# Designing a minibinder against AseR

Target, the HTH-type transcriptional repressor AseR from Bacillota: MREKKQQDMVEICKALGDLNRLKIMQYLIDGEACACDILPDLDITQPTLSHHMKILSRAGLIDDRKEGKWHFYTINAEVIREFQQFLAQVARSKVGHRKSSRCLGLCCGGAWKAE

Starting binder: SDDDDDSNAATLLRLFLEILRLVKKIGRKIVEKAKKKGGDPDVEEMQREFDEAVDELEEAVKEMLNG

Backbone model:
């Protein structure tokens, strides 16, 4: 269970780690849109946009509704909620309270020495 | 451990901020929908916790980028 959730979060981070995919998600915040609505705001080709939409869909970040030859995309709110919970847990659970092992002499492997 | 690592970190931090801001906006839409259905205390609390976490991270990132 924990390993699968961590892998899901990895896929979400990978999917959001691209400027064009962030712009796509930004466009979808206000509701459902088709590729024809999104493409003009991006300086990319239609096949490239289709590639990005597949990446976002595989990560579960968007849903794809096909109507005839048109694809309509929406944000998957449940996946976003799960990602929010993950980020909030990481940001809150260890900041400012744990001064222990990770930073106290256990950084001998070089990860702490950025210089 | 060198200047290249610091430059890459700044780039990653900026991308991370964009992701946080996106997720914050989406979360606010989720709360709006939940309020129209009578509200959901779990969704509202999670959004508040997320907003606070984002504010703290944003301030920390701004400090690192200014240094």

All structures and binding effects described here are computed predictions, not laboratory measurements.

## Round 1: F50V+A53W

In helix 2 of the starting binder, our initial reference, Phe50 rests against target Gln84 and Leu87, and Ala53 against target Arg92. For the F50V+A53W variant, predicted affinity declines, and the mutations are dropped. No reliable binding pose emerges. Valine may be too short to replace the ring, or tryptophan too bulky for an alanine site.

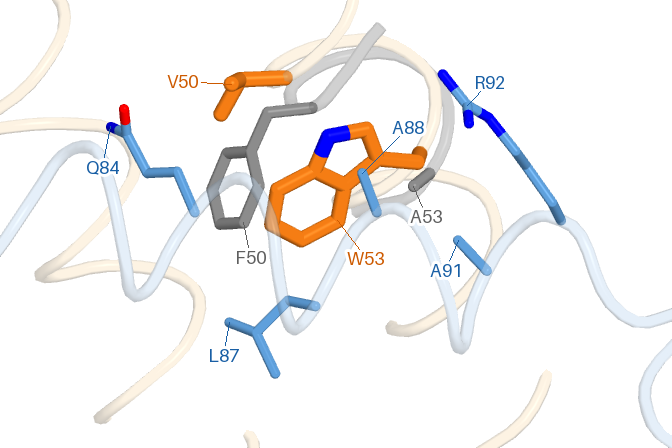
F50V+A53W, with old side chains in gray, new ones in orange and target Gln84, Leu87, Ala88, Ala91 and Arg92 in blue. In every panel, a dashed line is a polar contact in that particular model; the text follows the consensus of the predictions, so the two can differ.

## Round 2: L22A+K25L

On helix 1, binder Leu22 covers target Met25, Gln26 and Ile29, while binder Lys25 leans on the same isoleucine. In summary, L22A+K25L is a predicted setback, so the reference stays. The binder's placement becomes uncertain, plausibly because alanine leaves a largely hydrophobic patch uncovered.

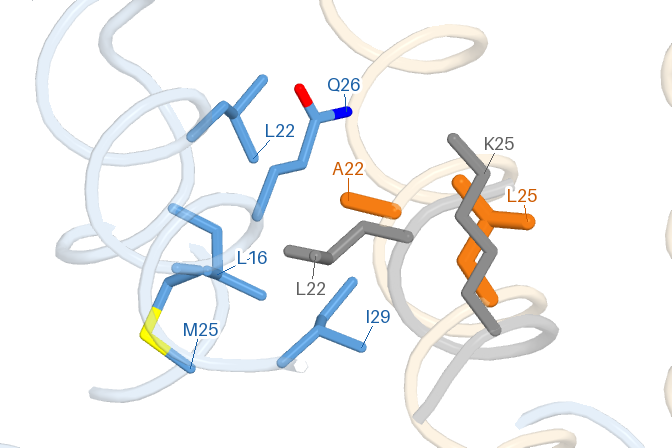
L22A+K25L beside target Met25, Gln26 and Ile29.

## Round 3: L12R+E18K

In binder helix 1, Leu12 has no steady partner and Glu18 only grazes target Leu22. Set against the reference, L12R+E18K is predicted to outperform it, and takes its place.

The pose shifts: binder Arg12 and Phe16 meet target Cys108, and binder Lys18 lies against target Leu19 and Leu22. Lysine's longer hydrocarbon stem may suit these leucines better than glutamate does, though either mutation could be responsible.

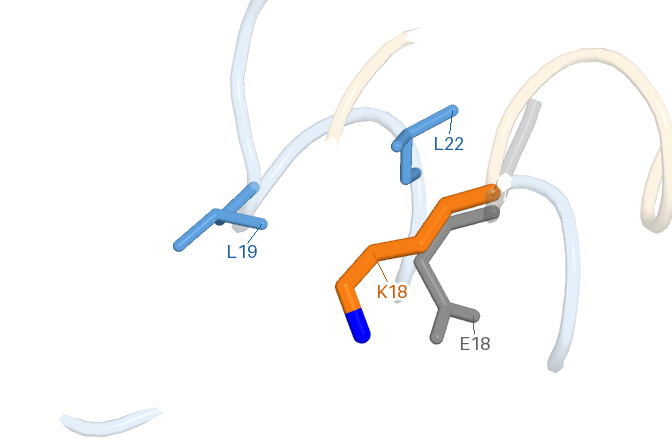
E18K beside target Leu19 and Leu22.

## Round 4: L22K+V23Y

Binder Leu22 sits on target Met25, Gln26 and Ile29. Its neighbor Val23 contacts target Phe83 and Gln84, with a backbone hydrogen bond to the latter. Swapping in L22K+V23Y is expected to leave a much weaker binder, and the pair is discarded. The complex has no dependable pose; burying a charge and a large ring in this mostly nonpolar patch is probably costly.

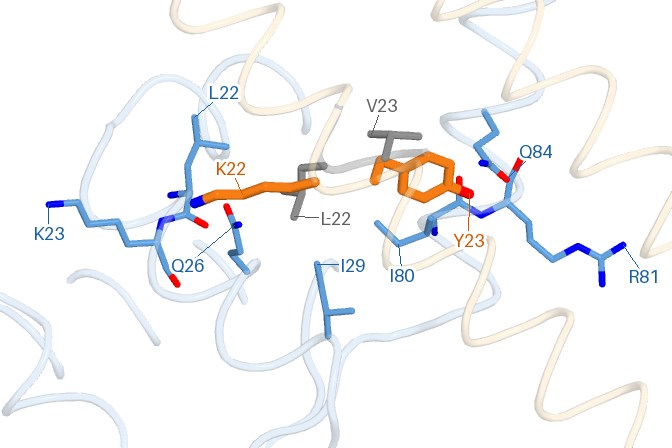
L22K+V23Y laid onto the earlier design's pose, near target Gln26, Ile29, Ile80 and Gln84.

## Round 5: I19W+K25I

Along binder helix 1, Ile19 touches target Leu16 and Leu22, and Lys25 touches target Ile29. For I19W+K25I, computed affinity falls sharply, leaving the reference unchanged. The new contacts cannot be assigned with confidence, but tryptophan may overfill the space beside the two leucines.

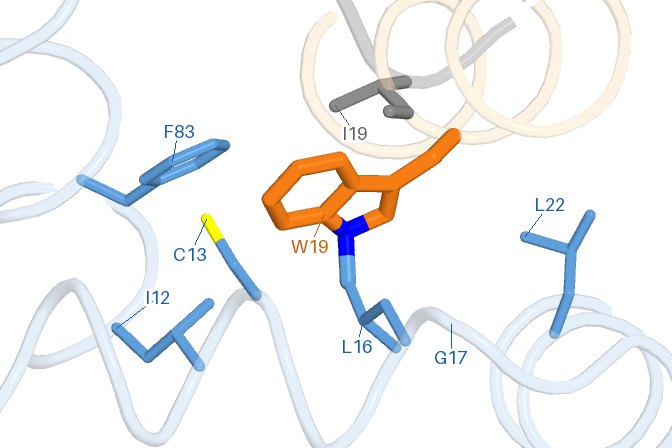
I19W among target Leu16, Gly17, Leu22 and Phe83.

## Round 6: N8F+L22F

Binder Asn8, early in helix 1, makes no lasting contact, whereas binder Leu22 engages target Met25, Gln26 and Ile29. The summary for N8F+L22F is a large predicted setback, and neither mutation is kept. The binder finds no convincing placement. A rigid ring may fit poorly where leucine sits, although Phe8 could also contribute.

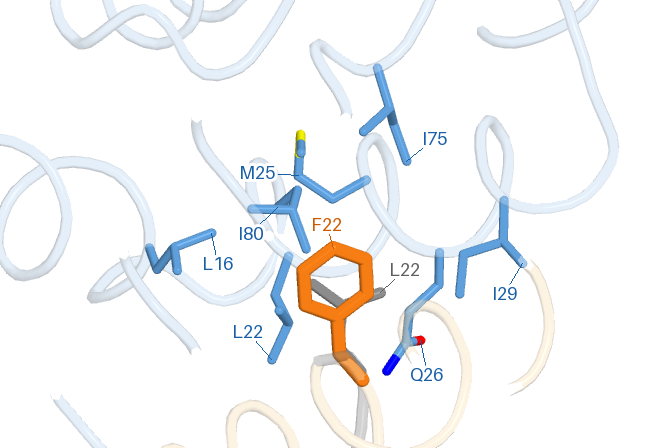
L22F near target Met25, Gln26, Ile29 and Ile80.

## Round 7: V23L+M46E

Binder Val23 meets target Phe83 and Gln84, while Met46, on binder helix 2, brushes target Arg81 and Gln85. V23L+M46E outperforms the reference in the prediction and is carried forward.

Binder Leu23 nestles against target Ile80 and Phe83 and retains the backbone hydrogen bond to Gln84. Binder Glu46 forms a salt bridge with target Arg81 and a hydrogen bond with Gln85. Both fuller hydrophobic packing and a charge matched to the arginine plausibly help.

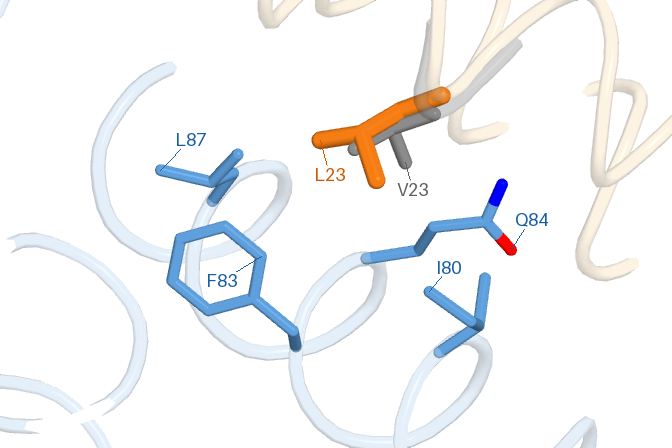
V23L with target Ile80, Phe83, Gln84 and Leu87.

## Round 8: F16E+L20Q

In binder helix 1, Phe16 contacts target Cys107, and Leu20 just reaches target Leu87. Introducing F16E+L20Q is predicted to weaken binding greatly, so the reference stands. No trustworthy pose remains. Two polar replacements probably erode the helix's hydrophobic face, and might also disturb the binder's own fold.

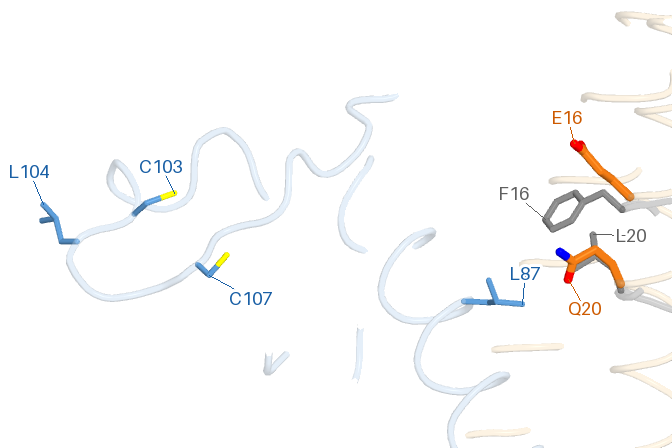
F16E+L20Q near target Leu87, Leu104 and Cys107.

## Round 9: L15I+L57M

Leu15 in binder helix 1 lies on target Gly17 and Leu19, and Leu57 in binder helix 2 on target Ala91. For the L15I+L57M variant, modelled affinity improves, making it the reference. Binder Ile15 only skims target Leu16, Gly17, Leu19 and Leu22, while binder Met57 stays on target Ala91. These contacts do not explain the gain.

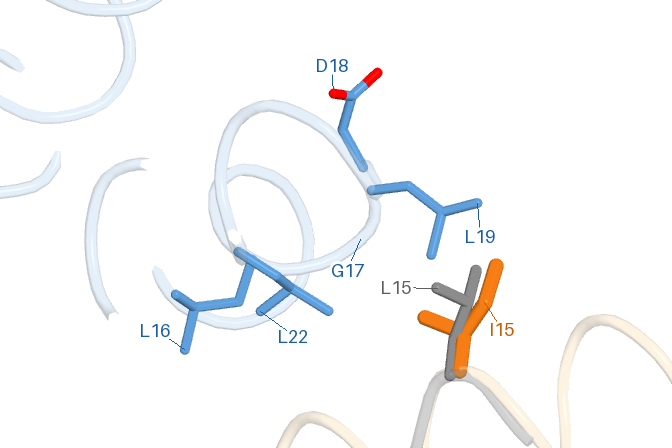
L15I beside target Leu16, Gly17, Leu19 and Leu22.

## Round 10: F50M+A53P

Binder Phe50 covers target Gln84 and Leu87, and binder Ala53 now faces target Ala88. Overall, F50M+A53P is a major predicted setback and is not retained.

Binder Met50 contacts target Arg81, Gln84 and Gln85 but misses Leu87, while binder Pro53 touches target Ala88 and Arg92. The hydrogen bonds from binder Glu46 and Gln47 disappear, as does binder Ile30's contact with target Ile80. Proline likely distorts helix 2, and losing the ring may add to the damage.

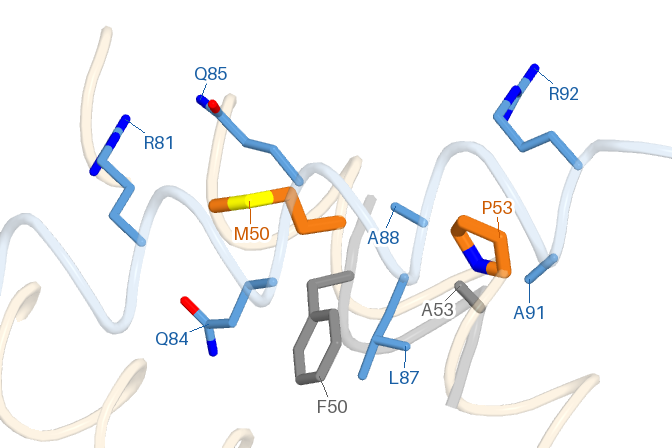
F50M+A53P with target Gln84, Gln85, Leu87, Ala88 and Arg92.

## Round 11: I19V+E46M

Binder Ile19 touches target Leu16 and Leu22, and binder Glu46 pairs with target Arg81 and Gln85. I19V+E46M is predicted to underperform the reference, which stays. Val19 still reaches both target leucines and Met46 rests on the same two partners, but the salt bridge and hydrogen bond are gone. That loss is a likely cause, though valine's smaller size may matter too.

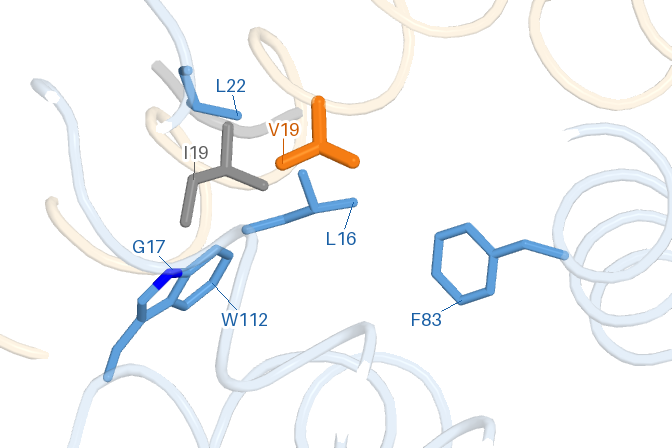
I19V among target Leu16, Leu22, Phe83 and Trp112.

## Round 12: I15Q+K25N

Binder Ile15 lightly touches target Leu16, Gly17, Leu19 and Leu22, and binder Lys25 leans on target Ile29. Swapping in I15Q+K25N is expected to leave a roughly equal binder, and the reference is retained. Gln15 grazes only target Gly17, and Asn25 hardly reaches target Ile29. Both binder positions appear peripheral enough to accept neutral polar side chains.

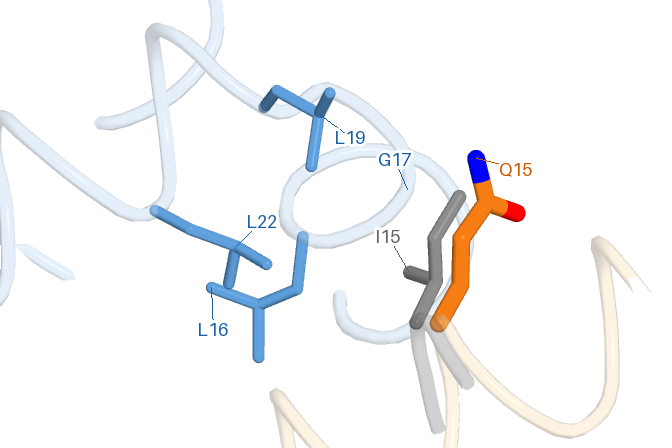
I15Q near target Leu16, Gly17, Leu19 and Leu22.

## Round 13: F50V+M57F

On binder helix 2, Phe50 contacts target Gln84 and Leu87, and Met57 contacts target Ala91. For F50V+M57F, predicted affinity drops steeply, and the pair is set aside. The pose is undetermined. F50V is shared with round 1, which casts suspicion on losing that ring, though crowding by binder Phe57 is also possible.

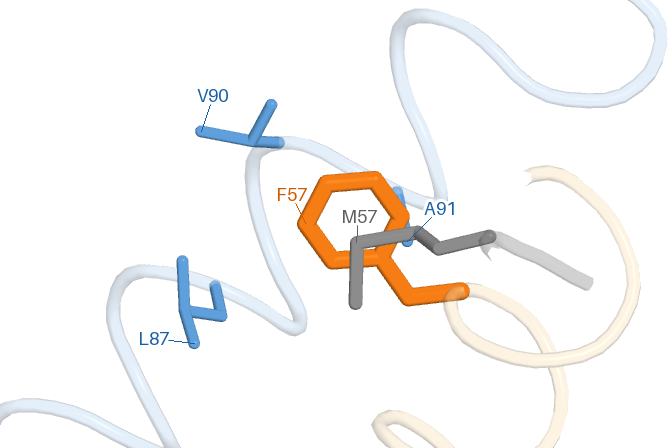
M57F beside target Leu87, Val90 and Ala91.

## Round 14: I30N+E56S

Ile30, late in binder helix 1, sits against target Ala77, Ile80 and Arg81. Binder Glu56, on helix 2, is at the edge of contact with target Ala91. In sum, I30N+E56S is a severe computed setback and is dropped. No clear arrangement results. Because Glu56 touches so little, losing isoleucine's hydrophobic packing seems the likelier cause.

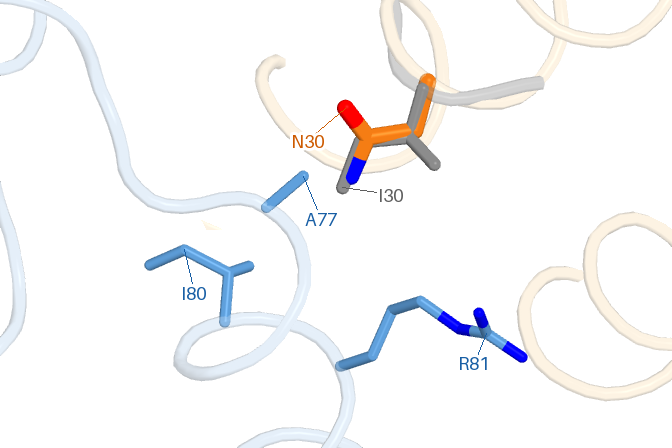
I30N with target Ala77, Ile80 and Arg81.

## Round 15: I15K+K29R

Binder Ile15 skims the patch around target Gly17 and Leu19, while Lys29, further along helix 1, brushes target Ile29 and Asp30. Compared with the reference, I15K+K29R is predicted to fall short and is not kept.

Binder Arg29 contacts target Ile29 and hydrogen-bonds to its backbone. However, Lys15 only grazes target Gly17 and Leu22, and binder Lys18 loses target Leu19. Another positive charge between binder Arg12 and Lys18 may unsettle this stretch.

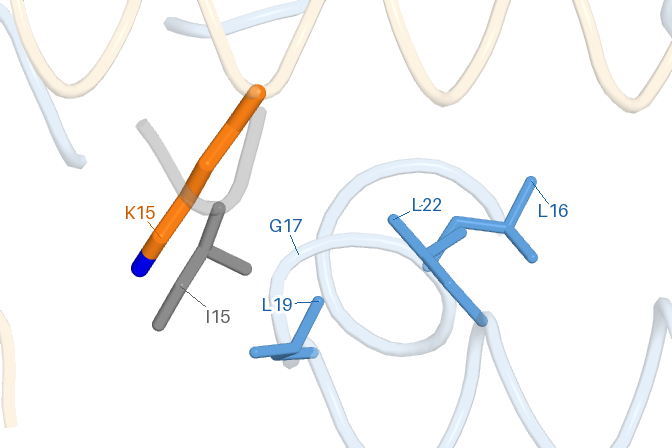
I15K beside target Leu16, Gly17, Leu19 and Leu22.

## Round 16: E46R+F50L

Binder Glu46 bonds with target Arg81 and Gln85, and binder Phe50 lies on target Gln84 and Leu87. Substituting E46R+F50L is expected to give a far weaker binder, so the reference holds. The binder cannot be placed reliably. Its new arginine probably repels target Arg81, and leucine may not replace the ring's broad surface.

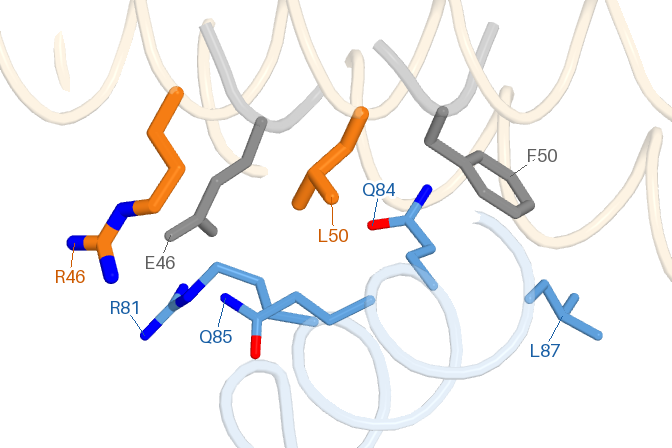
E46R+F50L with target Arg81, Gln84, Gln85 and Leu87.

## Round 17: I19M+D42E

Binder Ile19 contacts target Leu16 and Leu22, while Asp42 in binder helix 2 has no steady partner. For the I19M+D42E variant, predicted affinity improves, and it becomes the reference.

Met19 keeps both target leucines and adds target Phe83, whereas Glu42 still lacks a partner. Binder Arg12 also gains target Trp112, and binder Ile15 settles onto target Gly17 and Leu19. Methionine's flexible reach is a plausible explanation, although the two mutations are not tested separately.

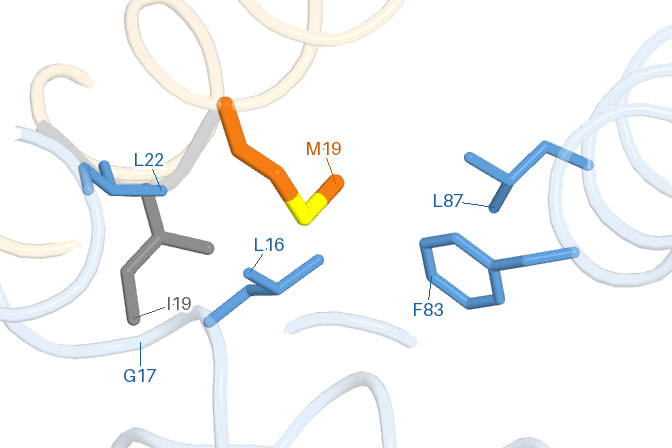
I19M among target Leu16, Leu22, Phe83 and Leu87.

## The resulting design

The round 17 variant is the best overall and is predicted to bind far better than the start. It carries L12R+L15I+E18K+I19M+V23L+D42E+M46E+L57M.

Final binder: SDDDDDSNAATRLRIFLKMLRLLKKIGRKIVEKAKKKGGDPEVEEEQREFDEAVDEMEEAVKEMLNG

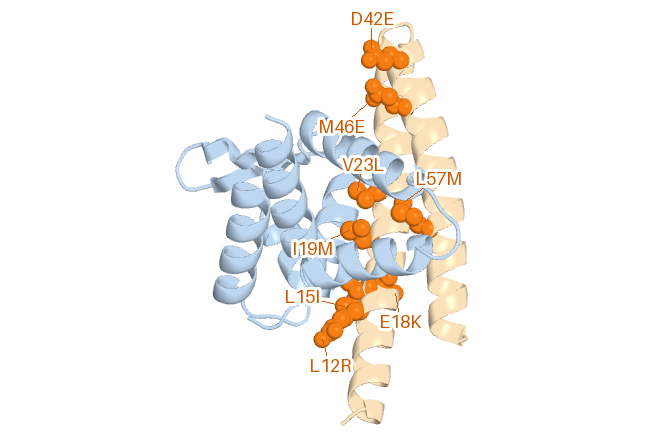
The final complex, with the target in pale blue, the binder in pale orange and side chains that differ from the start as orange spheres.

## What AseR wants from a binder

Because mutations come in pairs, preferences at single positions are inferences. On binder helix 1, the predictions favor a continuous hydrophobic face. Phe16 meets target Cys107 and Trp112, and flexible Met19 reaches target Leu16, Leu22 and Phe83. Binder Leu22, Leu23, Ile30 and the unvaried Ile26 supply aliphatic side chains for the surface around target Ile29 and Ile80. At the margins, long basic side chains suit binder positions 12 and 18, while 15 and 25 tolerate neutral polar ones.

On binder helix 2, the predictions favor glutamate at 46, facing target Arg81 and Gln85, and phenylalanine at 50, over target Gln84 and Leu87. Alanine at 53 and methionine at 57 complete this face against target Ala88 and Ala91.

The predictions disfavor large rings at binder positions 19, 22, 23, 53 and 57, a small or charged residue at 22, and polar replacements at 16, 20 and 30. They also argue against positive charge at 15 or 46, proline at 53, and giving up the ring at 50.